An arginine on a loop, within reach of both chains of the starting antibody Fv, is the most distinctive residue of this site on a bacterial WYL domain-containing protein. All structures and binding outcomes here come from computation, not measurement.

Target: MNLDEKKAVRILYTNYRGETALRVVYPERIVFDSTDWHPEQQWLLEAFDQDRGAVRLFAMKDIKAWVEME

Starting design: VH: QVQLVQSGAEVKKPGASVKVSCKASGYNSYYHPINWVRQAPGQGLEWMGWIIFAVQLTNYAQKVQGRVTMTADTSTSTAYMDLRSLRSDDTAVYYCARLHVDDDDYSPIGIDVWGQGTTVTVSS VL: DIVMTQTPLSLSVTPGQPASISCKSSQSLLASDGKYRLYWYLQKPGQPPQLLIYEVSNRFSGVPDRFSGSGSGTDFTLKISRVEAEDVGIYYCMQLLNARATFGQGTKVEIK

In silico complex, binder last:
Amino acid sequence: MNLDEKKAVRILYTNYRGETALRVVYPERIVFDSTDWHPEQQWLLEAFDQDRGAVRLFAMKDIKAWVEME
Amino acid sequence: QVQLVQSGAEVKKPGASVKVSCKASGYNSYYHPINWVRQAPGQGLEWMGWIIFAVQLTNYAQKVQGRVTMTADTSTSTAYMDLRSLRSDDTAVYYCARLHVDDDDYSPIGIDVWGQGTTVTVSS
Amino acid sequence: DIVMTQTPLSLSVTPGQPASISCKSSQSLLASDGKYRLYWYLQKPGQPPQLLIYEVSNRFSGVPDRFSGSGSGTDFTLKISRVEAEDVGIYYCMQLLNARATFGQGTKVEIK
Repeated sequence: MNLDEKKAVRILYTNYRGETALRVVYPERIVFDSTDWHPEQQWLLEAFDQDRGAVRLFAMKDIKAWVEME
Repeated sequence: QVQLVQSGAEVKKPGASVKVSCKASGYNSYYHPINWVRQAPGQGLEWMGWIIFAVQLTNYAQKVQGRVTMTADTSTSTAYMDLRSLRSDDTAVYYCARLHVDDDDYSPIGIDVWGQGTTVTVSS
Repeated sequence: DIVMTQTPLSLSVTPGQPASISCKSSQSLLASDGKYRLYWYLQKPGQPPQLLIYEVSNRFSGVPDRFSGSGSGTDFTLKISRVEAEDVGIYYCMQLLNARATFGQGTKVEIK
């Protein structure tokens, strides 16, 4: 799928350092897995992070807000 | 060791298509873009777009939109760039290149590993 | 798309002398994390490009300390404190904002 065909969302996300910021992401799927920073298996949002230029796994428990962009 | 190995040189006629392959090894390519960049003889670098294996997500440069298709085979860690309706001004060296993103803070370190290049010549 | 403009386009340098290359973008390259998505590359004759400087001023692994980058906003500079024969090639700036890359036209550096 081309990025132009997807809709971005804005999430308010708290990272493992406790820093909270807005991220513009393109959601792909929710997976149950672990990461280096979240060693226990949990629900993660797999999304393209436009500002970083890569797909990233966001811990669902740390997404504080979710807003569609229009 | 991180490595991108591309398919060999191609000679094509105008109106044909070309498909260049790029095999990634030595790192986890699943979540990070493979970029395609071309360089016509004596010219600068021109970004064509990227693909991310994990989601088959693509982003194309406007100049090649509609003529290019980028795909990936996750089982072989191989990216492909298919350019259609070739013209003589598509004659170039085509590079694949990895966007490296830091594992800790996801900082974009940049396009740091490049394939060896694939020469595509379009002539009548 | 963001236009990247390099000056000069060609530079002839006596060995051991400094060189300076300017790169200007059509809009700010500041990202949401407070960092500028500006990169410098060297393409030596017959080779693929190689990364020199990432995010304005950070030298990539293995890059000699005679290479330095600076700038902010829309104005960026690459400096080579003492040009050596192995530094010959074409230098490109590149921006990487909003998941789209744009290269400058390139600056050819030669030894005279």

Numbering is sequential along each chain. Binder residues are marked heavy-chain or light-chain, and all others are the target's. The baseline is the best design so far.

Q: Heavy-chain Val55 packs against Glu28, heavy-chain Asn59 against Leu3, and light-chain Asp33 forms a salt bridge with Arg52. With heavy-chain p.Val55Ile and p.Asn59Ile plus light-chain p.Asp33Tyr, does the variant retain less predicted affinity?

A: Yes, it retains less. No reliable bound structure emerges, and no single edit can be blamed.

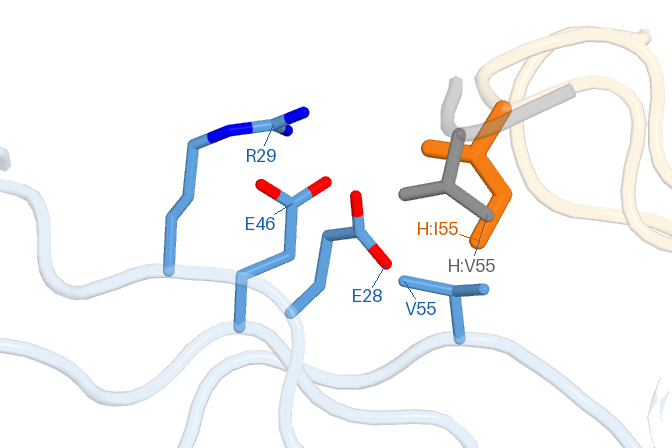
Heavy-chain p.Val55Ile near Glu28 and Glu46, with the old side chain gray, the new one orange and target residues blue. The close-ups each come from a single predicted structure, whose polar contacts are dashed; a bond that most other predictions lack is treated as absent in the text.

Q: Heavy-chain Tyr31 hydrogen-bonds to Glu46 and Val55, heavy-chain His32 grazes Ala54, and heavy-chain Leu57 rests on Leu3, Lys6 and Phe48. Would heavy-chain p.Tyr31His, p.His32Trp and p.Leu57Val make a stronger or a weaker predicted binder?

A: Far weaker, it seems. The pose becomes uncertain. Shortening the tyrosine or leucine could cost packing, but the edits are not separated.

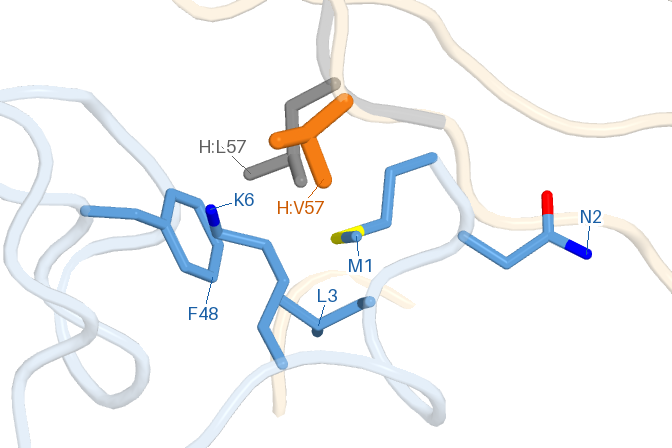
Heavy-chain p.Leu57Val near Leu3, Lys6 and Phe48.

Q: Heavy-chain Trp50 covers Leu3 and Phe48, heavy-chain Asn59 touches Leu3, and light-chain Ala31 brushes Asp51. Would you expect heavy-chain p.Trp50Tyr and p.Asn59Met with light-chain p.Ala31His to loosen the hold?

A: Yes, the predicted hold loosens greatly, with no dependable pose. A smaller ring may cover the hydrophobic patch poorly, though either accompanying edit could be responsible.

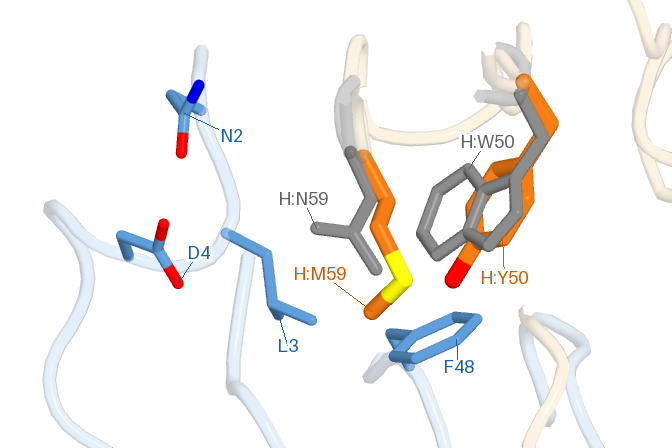
Heavy-chain p.Trp50Tyr and p.Asn59Met near Leu3 and Phe48.

Q: Heavy-chain Leu57, in CDR-H2, sits against Leu3, Lys6 and Phe48. Is heavy-chain p.Leu57Arg alone likely to make the binder stickier?

A: No, it is predicted to be far less sticky, and it finds no convincing placement. Arginine probably brings charge into a greasy spot, beside the already positive Lys6.

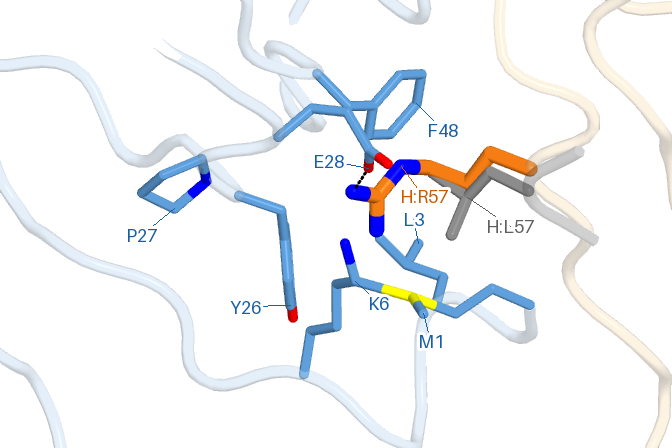
Heavy-chain p.Leu57Arg near Leu3, Lys6 and Phe48.

Q: Heavy-chain Tyr31 bonds to Glu46, heavy-chain Thr58 to Asn2, and light-chain Asp33 pairs with Arg52. Do heavy-chain p.Tyr31Leu and p.Thr58Leu with light-chain p.Asp33Tyr leave less computed affinity?

A: Yes, less. Both leucines keep their backbone hydrogen bonds, but the Glu46 and Asn2 bonds vanish. The new tyrosine lies on Asp51, without the salt bridge. The lost polar contacts may together explain the decline.

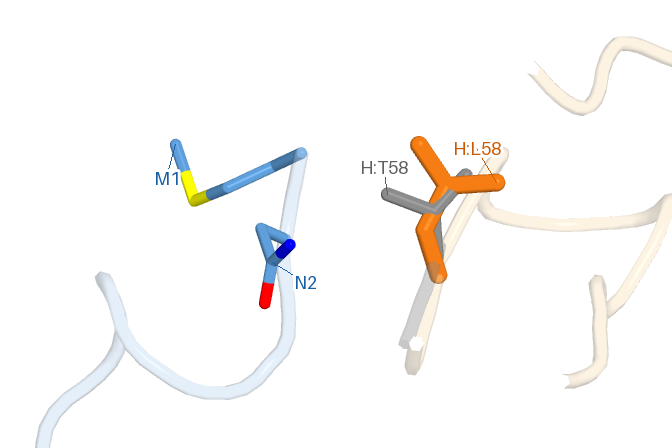
Heavy-chain p.Thr58Leu near Met1 and Asn2.

Q: Light-chain Asp33, in CDR-L1, both packs and pairs with Arg52. Would light-chain p.Asp33Phe be a stronger or a weaker candidate in the prediction?

A: Neither; it seems equivalent. The ring packs on Asp51 and Arg52, while heavy-chain Asp105 gains salt bridges with Arg23 and Arg56. The original salt bridge appears replaceable.

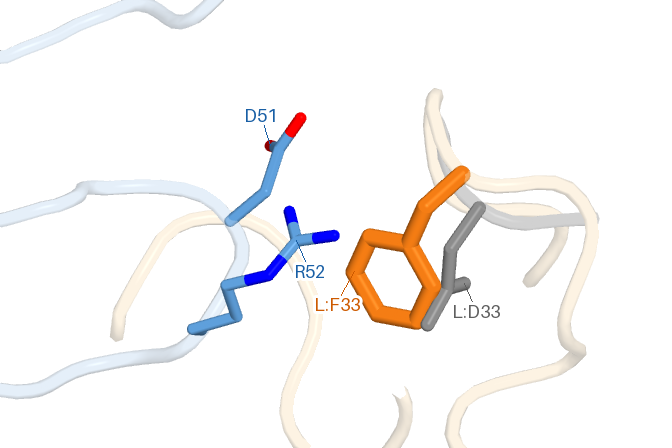
Light-chain p.Asp33Phe near Asp51 and Arg52.

Q: Heavy-chain Asp104, in CDR-H3, leans on Trp37. Would you expect heavy-chain p.Asp104Phe to loosen the hold?

A: No, it tightens the predicted hold and joins the baseline. Phenylalanine packs on Tyr16 and Trp37, and its backbone bonds to Arg17. Heavy-chain Asp105 also reaches Asn15 and Arg23. A ring probably suits these aromatic neighbours better than a carboxylate does.

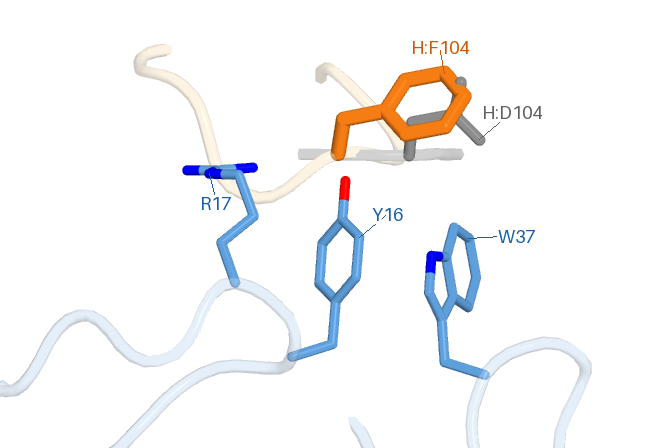
Heavy-chain p.Asp104Phe near Tyr16, Arg17 and Trp37.

Q: Heavy-chain Pro108 rests against Arg52. Is heavy-chain p.Pro108Ser likely to make the binder stickier?

A: No, the prediction is less sticky. Serine hardly reaches Arg52, and heavy-chain Tyr31 loses Glu46. Proline's rigidity may help position CDR-H3.

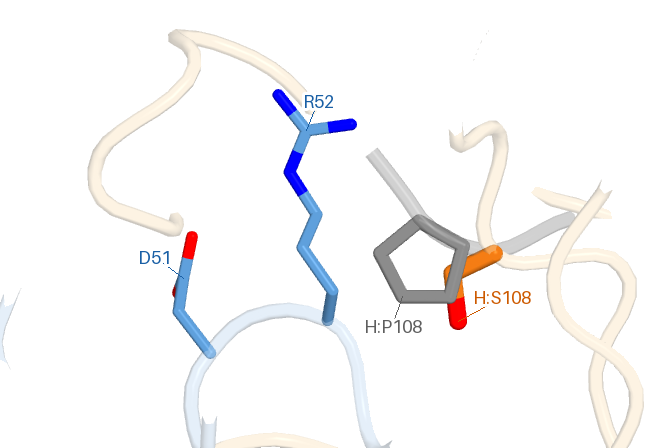
Heavy-chain p.Pro108Ser near Asp51 and Arg52.

Q: In the baseline, heavy-chain Val101 packs on Arg52 and Ala54, heavy-chain Tyr106 on Arg17, and light-chain Asp33 pairs with Arg52. With heavy-chain p.Val101Ser and p.Tyr106Asp plus light-chain p.Asp33Lys, is less predicted affinity retained?

A: No, it holds more, and all three edits are carried forward. The serine hydrogen-bonds to the Arg52 backbone, the new aspartate forms a salt bridge with Arg17, and the lysine forms one with Glu19. The CDR-H3 backbone also gains bonds to Arg52 and Arg56. Well-matched polar partners plausibly help, but the credit belongs to the set.

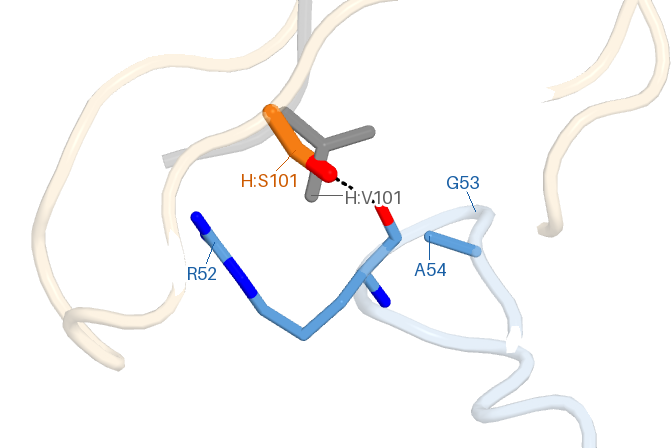
Heavy-chain p.Val101Ser near Arg52, Gly53 and Ala54.

Q: Heavy-chain Ile52 contacts Phe48 and the target's Val55. Would heavy-chain p.Ile52Val be a stronger or a weaker predicted binder?

A: Neither; it seems about equal, so the baseline stands. The shorter side chain keeps only Phe48, and heavy-chain Tyr31 again loses Glu46. New hydrogen bonds, including one from heavy-chain Tyr30 to Arg29, may compensate.

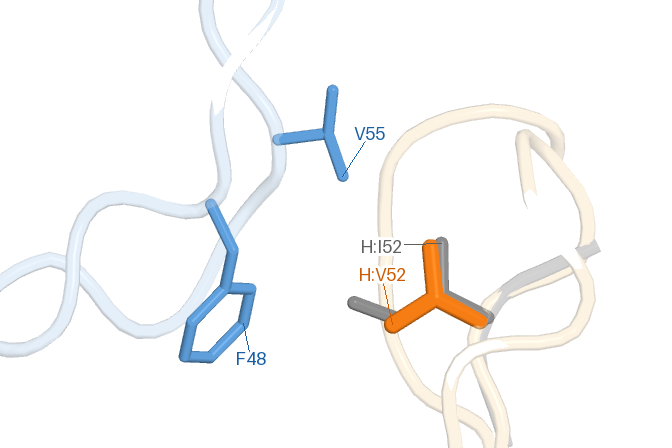
Heavy-chain p.Ile52Val near the target's Phe48 and Val55.

Q: Heavy-chain Val55, in CDR-H2, touches only Glu28. Would you expect heavy-chain p.Val55Tyr to loosen the hold?

A: No, the modelled hold tightens, and the edit is kept. Tyrosine retains Glu28 and extends to Glu46 and the target's Val55. Its broad ring probably covers strand surface that valine cannot reach.

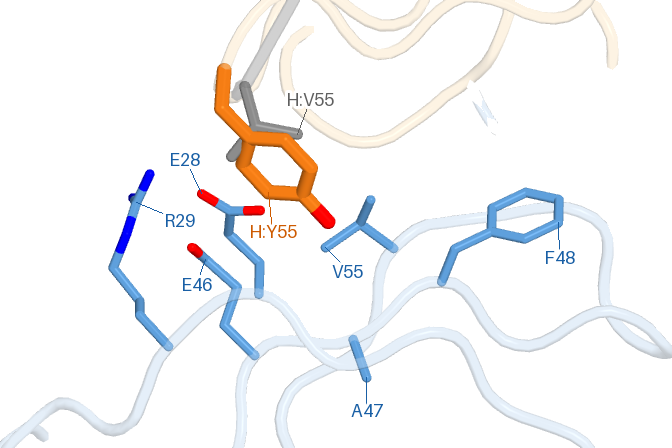
Heavy-chain p.Val55Tyr near the target's Glu28, Glu46 and Val55.

Q: Heavy-chain His32, in CDR-H1, only skims Ala54. Is heavy-chain p.His32Asn likely to make the binder stickier?

A: No, it is computed to be less sticky. Asparagine skims Ala54 too, so direct contact explains little. Heavy-chain Asp103 loses its bonds to Trp37 and Arg56, suggesting that the histidine supports the neighbouring loop.

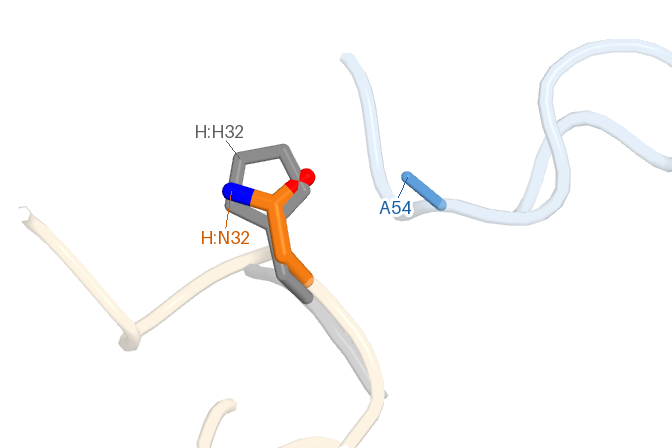
Heavy-chain p.His32Asn near Ala54.

Q: Light-chain Asn98, in CDR-L3, packs against Gln50 and hydrogen-bonds to it. Does the light-chain p.Asn98Arg variant retain less predicted affinity?

A: No, it retains about the same and is not adopted. Arginine keeps the packing without the hydrogen bond, which therefore seems to matter little.

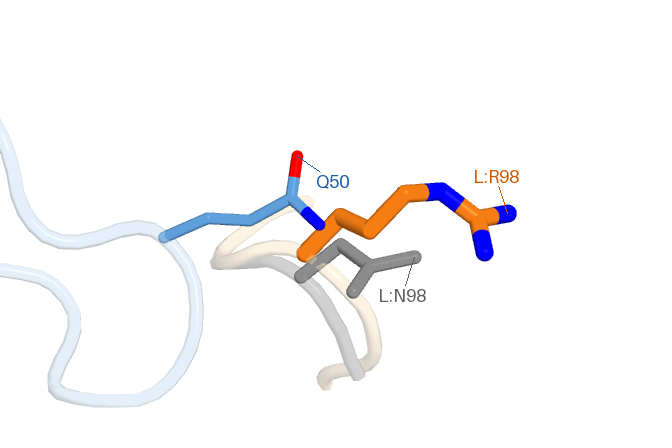
Light-chain p.Asn98Arg near Gln50.

Q: Heavy-chain Tyr55 spans Glu28, Glu46 and the target's Val55. Would heavy-chain p.Tyr55Lys be a stronger or a weaker candidate in the prediction?

A: Much weaker, it seems, with no trustworthy pose. Despite the nearby glutamates, a flexible positive side chain apparently cannot replace the ring's packing.

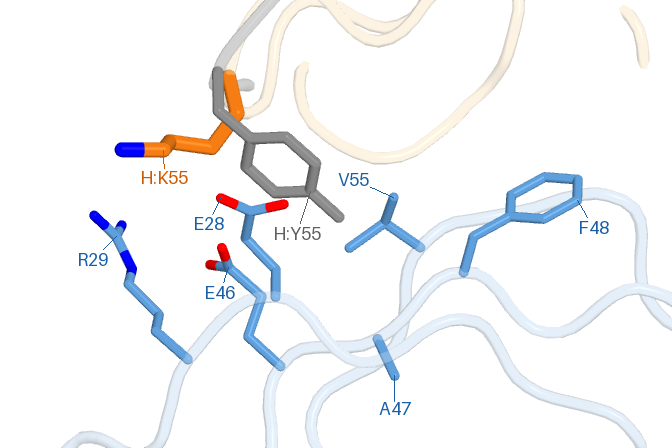
Heavy-chain p.Tyr55Lys near the target's Glu28, Glu46 and Val55.

Q: Heavy-chain Leu99, at the base of CDR-H3, packs on Gly53. Would you expect heavy-chain p.Leu99Pro to loosen the hold?

A: Yes, the predicted hold loosens. Proline makes no lasting target contact, and heavy-chain Ser101 loses its bond to Arg52. Proline may both fall short of the glycine and distort the loop.

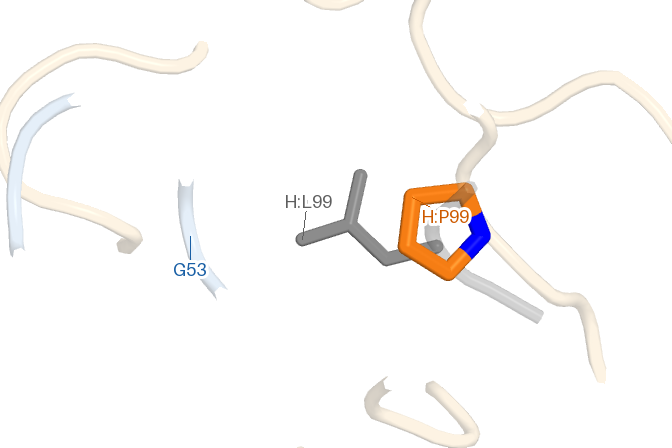
Heavy-chain p.Leu99Pro near Gly53.

The best design carries heavy-chain p.Val55Tyr, p.Val101Ser, p.Asp104Phe and p.Tyr106Asp with light-chain p.Asp33Lys. It is predicted to bind far better than the start, through a confidently modelled interface.

Final design: VH: QVQLVQSGAEVKKPGASVKVSCKASGYNSYYHPINWVRQAPGQGLEWMGWIIFAYQLTNYAQKVQGRVTMTADTSTSTAYMDLRSLRSDDTAVYYCARLHSDDFDDSPIGIDVWGQGTTVTVSS VL: DIVMTQTPLSLSVTPGQPASISCKSSQSLLASKGKYRLYWYLQKPGQPPQLLIYEVSNRFSGVPDRFSGSGSGTDFTLKISRVEAEDVGIYYCMQLLNARATFGQGTKVEIK

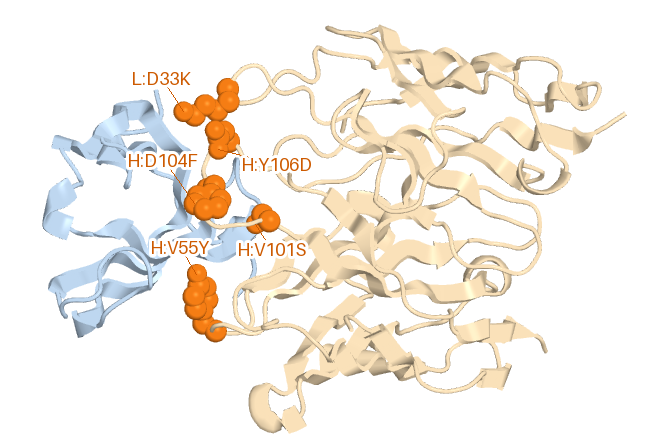
The final complex, with the target pale blue, the binder pale orange and side chains that differ from the start as orange spheres.

For this target, the predictions favor hydrophobic cover over Leu3 and Phe48, supplied by heavy-chain Trp50 and Leu57, with isoleucine or valine at heavy-chain position 52. They favor aromatic rings at heavy-chain position 104, against Tyr16 and Trp37, and at heavy-chain position 55, across Glu28, Glu46 and the target's Val55. Heavy-chain Tyr31 and Thr58 supply hydrogen bonds in the best design, though neither is tested alone.

Around Arg52, the predictions favor a hydrogen-bonding CDR-H3 that includes heavy-chain Ser101, with heavy-chain Asp105 facing Arg23 and Arg56, heavy-chain Asp106 facing Arg17, and light-chain Lys33 facing Glu19. The evidence for the serine, the lysine and heavy-chain Asp106 is joint. Light-chain position 98 looks more tolerant. The predictions argue against arginine at heavy-chain position 57, lysine at heavy-chain position 55, and disturbing heavy-chain His32, Leu99 or Pro108, which may hold the loops in shape.